The target is a deacetylase sirtuin-type domain-containing protein from Syntrophorhabdaceae, possibly just one domain of it.

Target sequence: MADNATDRTNIEHSETAQRYDRLRKSIPFIRKPNVLLLTCGISGTFPNEVPLILQMVKEFDAFNEGNDPWNEHDFGAFDFRGEMIFWKIDDHKGHEGYELVLTVMLASEY

Starting nanobody, numbered sequentially along the chain: QVQLQESGGGLVQAGGSLRLSCAASGTIFSLLSIGWYRQAPGKERELVAGITSSGWINYADSVKSRFTISRDNAKNTVYLQMNSLKPEDTAVYYCAAFPEDDLDTDYWGQGTQVTVSS

All structures and outcomes here are computed predictions, and none has been checked by experiment.

## Mutant 1: N58->Y

With N58->Y in CDR2, the nanobody is predicted to bind more weakly than the starting design. The asparagine hydrogen bonds to the backbone of target K25 and I27 and rests against target F29. A tyrosine ring probably cannot reproduce those close polar contacts, although the mutant has no reliable pose in which to check. The starting design remains the current lead.

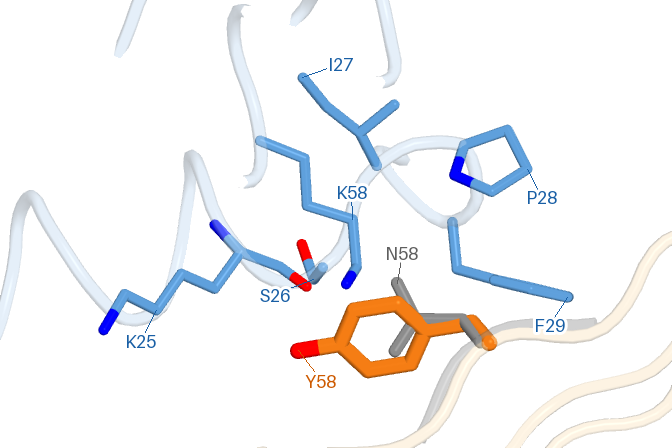
N58->Y overlaid on the earlier pose near target K25, I27 and F29, with the old side chain gray, the new one orange and target residues blue. Throughout, dashed lines are the polar contacts of just the one model drawn; the text counts only contacts that most of the models share.

## Mutant 2: L103->E

The CDR3 replacement L103->E is predicted to tighten binding. Both leucine and glutamate hydrogen bond to target R31 through their backbone, so no new contact accounts for the gain. A negative side chain may simply suit the surroundings of the positively charged target R31 and K32. This mutant becomes the current lead.

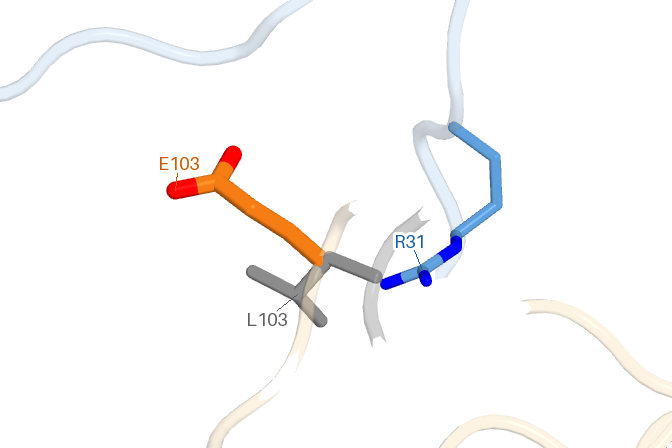
L103->E beside target R31.

## Mutant 3: E103->W

Changing the same position again, E103->W, gives weaker predicted binding than the current lead. The backbone hydrogen bond to target R31 survives, as it does not depend on a particular side chain. Tryptophan, like leucine, is uncharged and largely hydrophobic, which supports the inference that the advantage of glutamate is its charge. E103 stays.

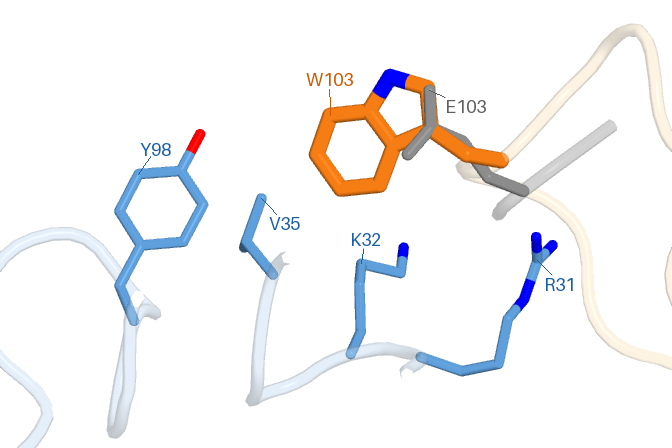
E103->W with target R31, K32, V35 and Y98.

## Mutant 4: N58->Q

The N58->Q mutant is predicted to bind much more weakly, and the replacement is dropped. Glutamine offers the same amide as asparagine, one carbon farther out. The complex cannot be modelled with confidence, but that extra length plausibly puts the amide out of register with the backbone of target K25 and I27. Even a conservative replacement can be costly where hydrogen bonds need exact geometry.

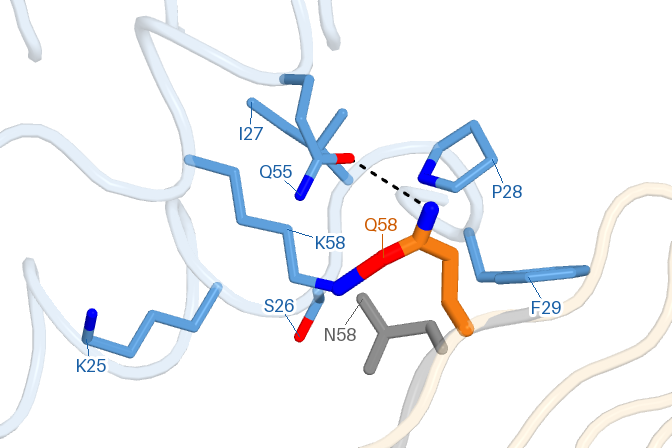
N58->Q near target K25, I27, F29 and K58.

## Mutant 5: W56->F

Tighter binding is predicted for W56->F in CDR2. The tryptophan spreads across target I27, P28, P51, L54 and Q55, whereas the smaller phenylalanine lies against P28 alone.

Other contacts rearrange. Framework Y37 gains a hydrogen bond to the backbone of target F29, and framework E44 gains a salt bridge to target R19. In CDR3, E103 loses its bond to target R31, while D104 trades its salt bridge with target K32 for a backbone hydrogen bond. The smaller ring may let the nanobody settle better as a whole, despite touching less of the target itself. F56 joins E103 in the current lead.

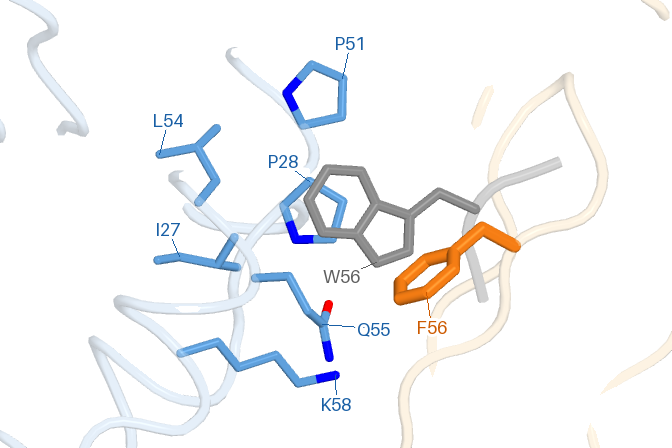
W56->F among target I27, P28, P51, L54 and Q55.

## Mutant 6: I51->L

I51->L, also in CDR2, leaves predicted binding essentially unchanged. Either side chain only grazes target F29, so exchanging one hydrophobic isomer for the other alters little at the interface. The current lead keeps I51.

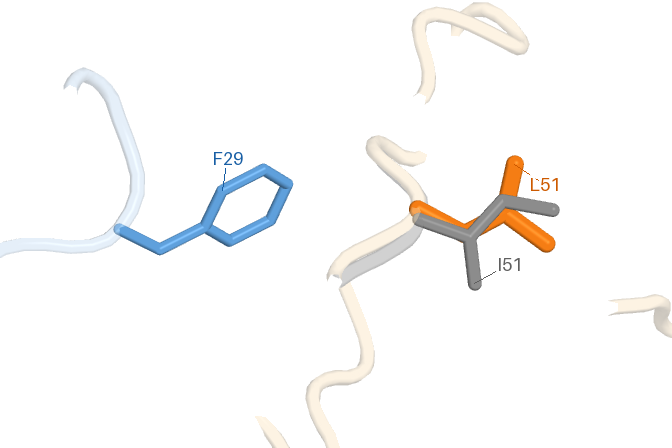
I51->L near target F29.

## Mutant 7: T52->G

Next along CDR2, T52->G is predicted to weaken binding sharply. Threonine sits against the ring of target F29, and glycine, having no side chain, hardly reaches it. Binder F56 picks up a contact with that ring, while D104 loses its backbone hydrogen bond to target K32. The likely cost is a gap beside F29, perhaps along with a more flexible loop. T52 is retained.

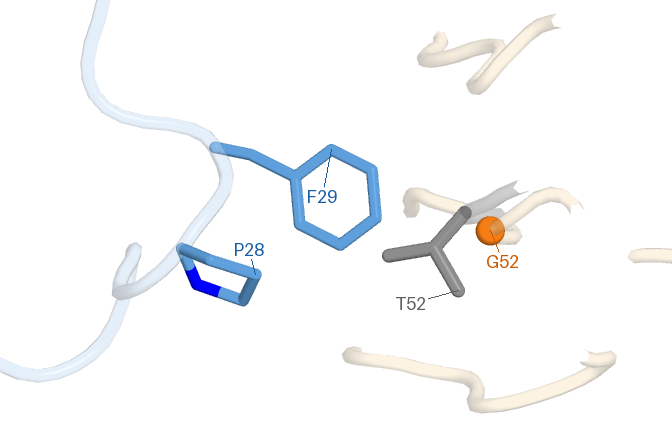
T52->G next to target P28 and F29.

## Mutant 8: G50->K

A nanobody carrying G50->K in CDR2 is expected to bind far more weakly than the current lead. The glycine makes only slight contact with target F29, but that need not mean there is room to spare. No dependable pose emerges with lysine, whose long, charged side chain would probably crowd the aromatic ring. The glycine stays.

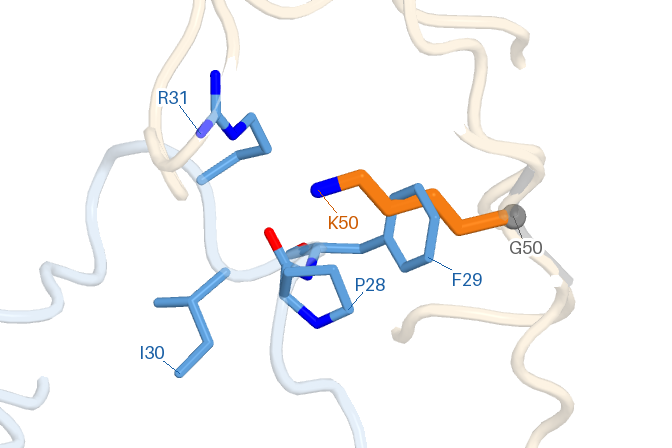
G50->K overlaid on the earlier pose, with target P28, F29, I30 and R31.

## Mutant 9: D106->S

Predicted binding falls steeply with D106->S in CDR3. The aspartate forms a salt bridge with target R31, and serine, though polar, is shorter and has no charge. The mutant cannot be placed on the target with confidence, which suggests that this ion pair helps anchor the complex. The current lead keeps D106.

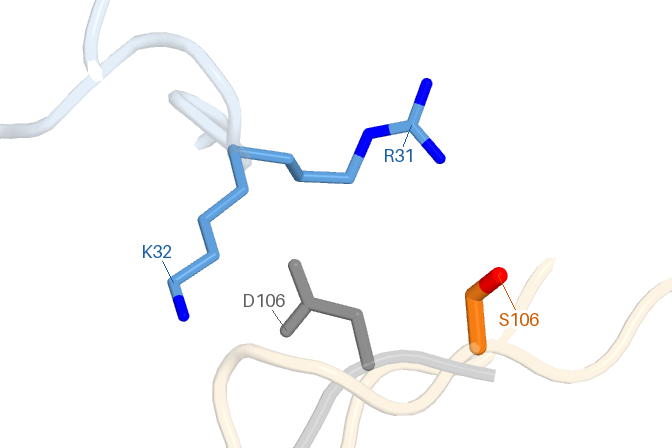
D106->S near target R31 and K32.

## Mutant 10: N58->M

The N58->M mutant is predicted to bind about as tightly as the current lead. Methionine gives up the hydrogen bonds from asparagine to the backbone of target K25 and I27 and to target K58, as well as the contact with F29. It lies instead against target I27, P28 and Q55, and the pose shifts.

Binder S33, T52 and F56 gain contacts with target F29, P28 and V50, respectively. Meanwhile, binder Y37, E44 and L47 lose their links to target F29, R19 and S26. A flexible hydrophobic chain seems able to make up for the lost polar bonds through different packing, as tyrosine and glutamine apparently cannot. With no net gain, N58 stays.

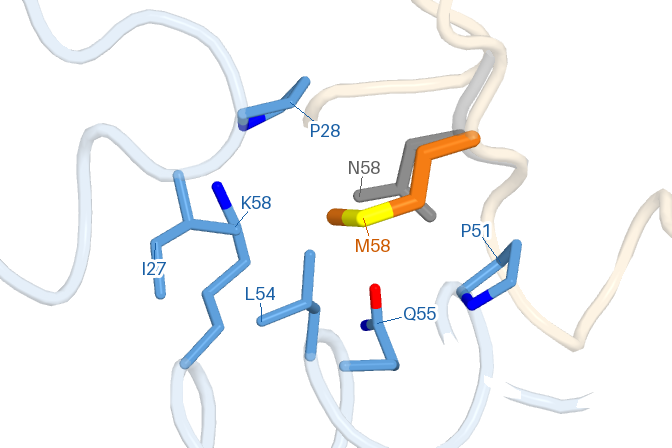
N58->M with the old binder overlaid on the new pose, near target I27, P28, Q55 and K58.

## Mutant 11: D106->G

For D106->G, the prediction is much weaker binding. Glycine removes the carboxylate that pairs with target R31, and the resulting pose is uncertain. It may also loosen CDR3, but the similar result with serine points to the lost salt bridge as the shared cause. The current lead is unchanged.

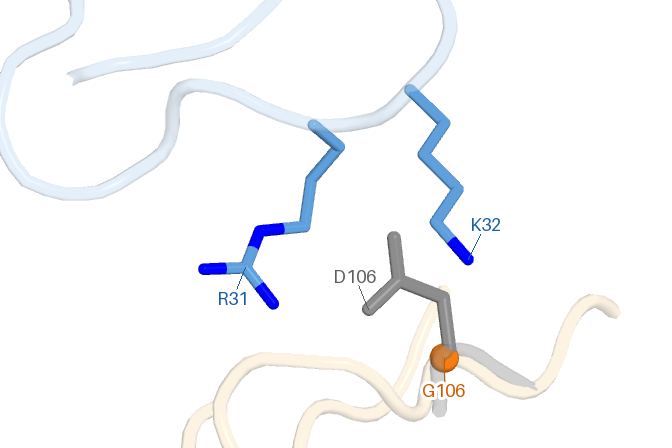
D106->G overlaid on the earlier pose, beside target R31 and K32.

## Mutant 12: F98->K

F98->K in CDR3 is predicted to bind more weakly and is not kept. Phenylalanine lies against both target F29 and R31. Lysine still touches R31, but it loses F29 and brings its own positive charge close to that of the arginine. Binder Y37 gains a hydrogen bond to target R31 and binder W108 moves against it, yet these seem too little to offset the repulsion and the missing aromatic contact.

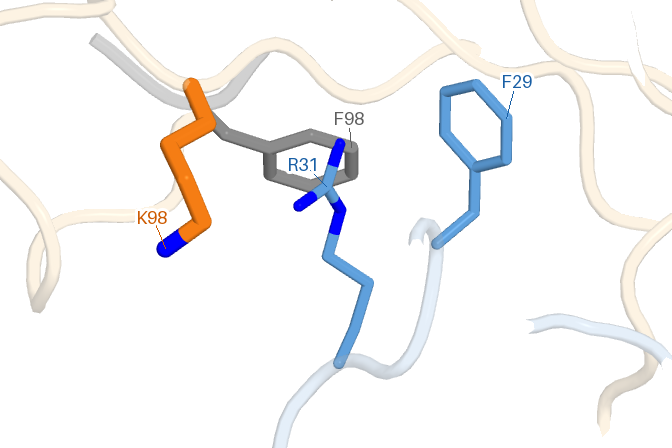
F98->K with target F29 and R31.

## Mutant 13: F98->Y

Adding a single hydroxyl with F98->Y brings a large drop in predicted binding. Tyrosine still touches target F29 and R31, so its own contacts do not explain the result.

Elsewhere, three polar links disappear: binder Y37 to the backbone of target F29, binder E44 to target R19, and binder N58 to target K58. Binder F56 gains a contact with target P51, but framework K64 comes close to the like-charged target K58. The hydroxyl may be hard to accommodate without nudging the whole nanobody. The current lead keeps F98.

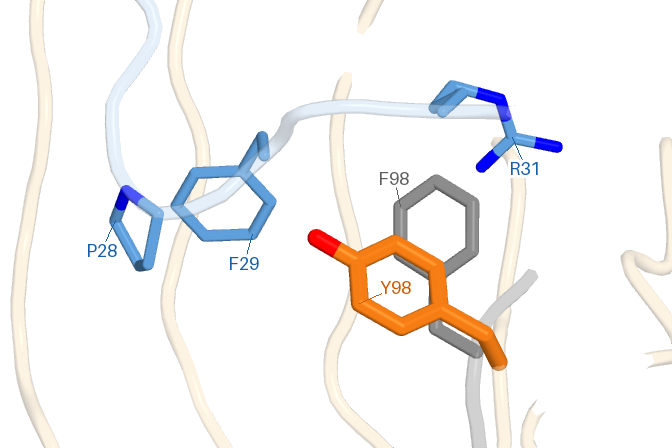
F98->Y beside target P28, F29 and R31.

## Mutant 14: D106->Y

The replacement D106->Y is predicted to make binding far weaker, and no trustworthy pose is found. An aromatic ring can in principle stack against arginine, but here it does not appear to substitute for the salt bridge to target R31. Serine, glycine and tyrosine differ widely in size and all lack the negative charge, so charge is probably what matters. D106 remains.

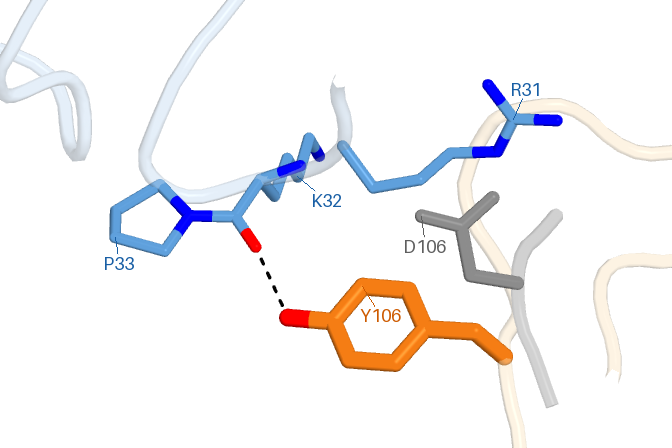
D106->Y near target R31, K32 and P33.

## Mutant 15: I34->V

With I34->V in CDR1, the nanobody is predicted to bind more tightly. Both residues have only marginal contact with target F29, and the differences appear elsewhere. Framework R45 gains a hydrogen bond to the backbone of target R31, and E103 recovers its own backbone bond to that residue. Binder D104 returns to a salt bridge with target K32 in place of its backbone hydrogen bond.

The effect is presumably indirect, with one fewer carbon subtly changing how the nanobody presents its binding face. V34 is carried into the current lead with F56 and E103.

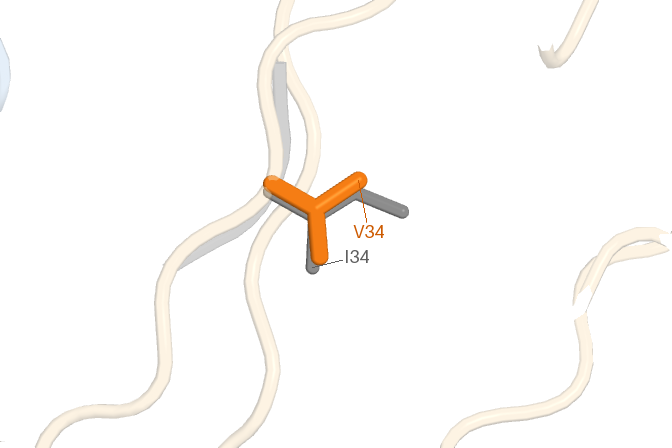
I34->V, with no target residue close enough to be drawn.

## Mutant 16: I51->L

Tried again with V34 present, I51->L makes no appreciable difference to predicted binding. Leucine, like isoleucine, only brushes target F29. Binder F56 gains a contact with that residue while R45 loses its hydrogen bond to the backbone of target R31, and the two changes may roughly cancel. I51 is retained.

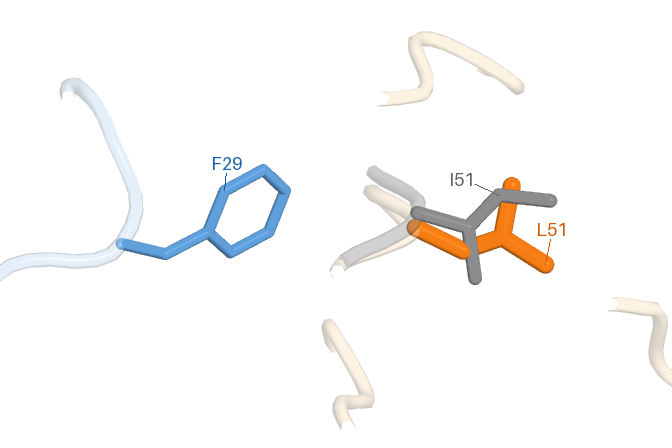
I51->L in the V34 background, near target F29.

## Mutant 17: G50->D

Much weaker binding is predicted for G50->D. Where glycine lightly touches target F29, aspartate would put a charged group beside a hydrophobic ring, though the pose is too uncertain to show this. Since lysine is also costly here, the sign of the charge is unlikely to be the issue. The site probably lacks room, tolerates buried charge poorly, or both. The current lead keeps G50.

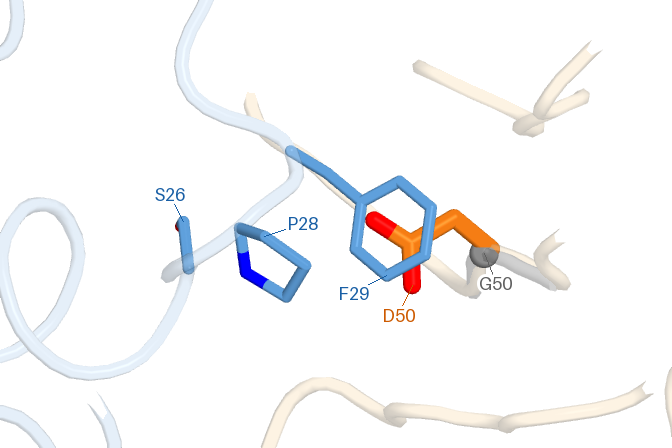
G50->D overlaid on the earlier pose, with target S26, P28 and F29.

## The final design

The best design combines I34->V, W56->F and L103->E. It has a confidently modelled interface and is predicted to bind much more tightly than the starting nanobody.

Final sequence: QVQLQESGGGLVQAGGSLRLSCAASGTIFSLLSVGWYRQAPGKERELVAGITSSGFINYADSVKSRFTISRDNAKNTVYLQMNSLKPEDTAVYYCAAFPEDDEDTDYWGQGTQVTVSS

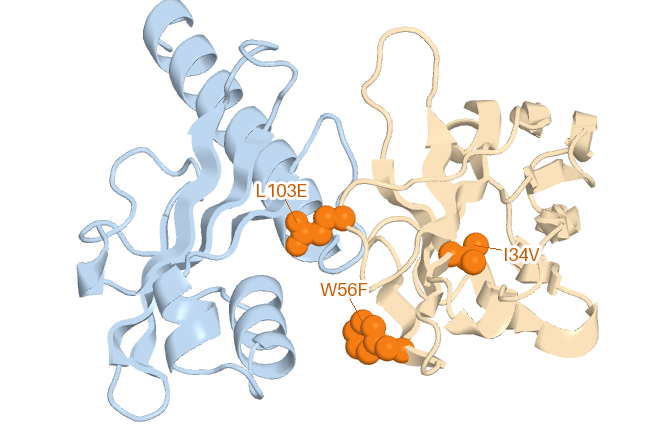
The whole final complex, with the target pale blue, the binder pale orange and the side chains changed by I34->V, W56->F and L103->E as orange spheres.

## What this target wants from a binder

The predictions favor a close, uncharged surround for target F29, which sits in an exposed loop. Binder L47, T52, N58 and F98 supply it, while Y37 hydrogen bonds to the backbone of F29. Position 50 does best as glycine, position 52 benefits from its threonine side chain, and position 98 prefers phenylalanine to tyrosine or lysine. At binder position 58, asparagine fits the backbone of target K25 and I27, and only methionine, in a shifted pose, matches it among the replacements tried. Phenylalanine is favored over tryptophan at 56, against target P28, and valine over isoleucine at 34. Position 51 accepts isoleucine or leucine.

Around this core, the predictions favor acidic side chains facing the target's basic ones. Binder D106 pairs with target R31 and is costly to lose in every replacement tried, and E103 lies nearby. Binder D104, D61 and E44 pair with target K32, K25 and R19, respectively, although those three positions are not varied here.

The changes to avoid are removing the charge at 106, placing a positive charge at 98 beside target R31, putting tyrosine or glutamine at 58, and crowding or opening up the space around target F29.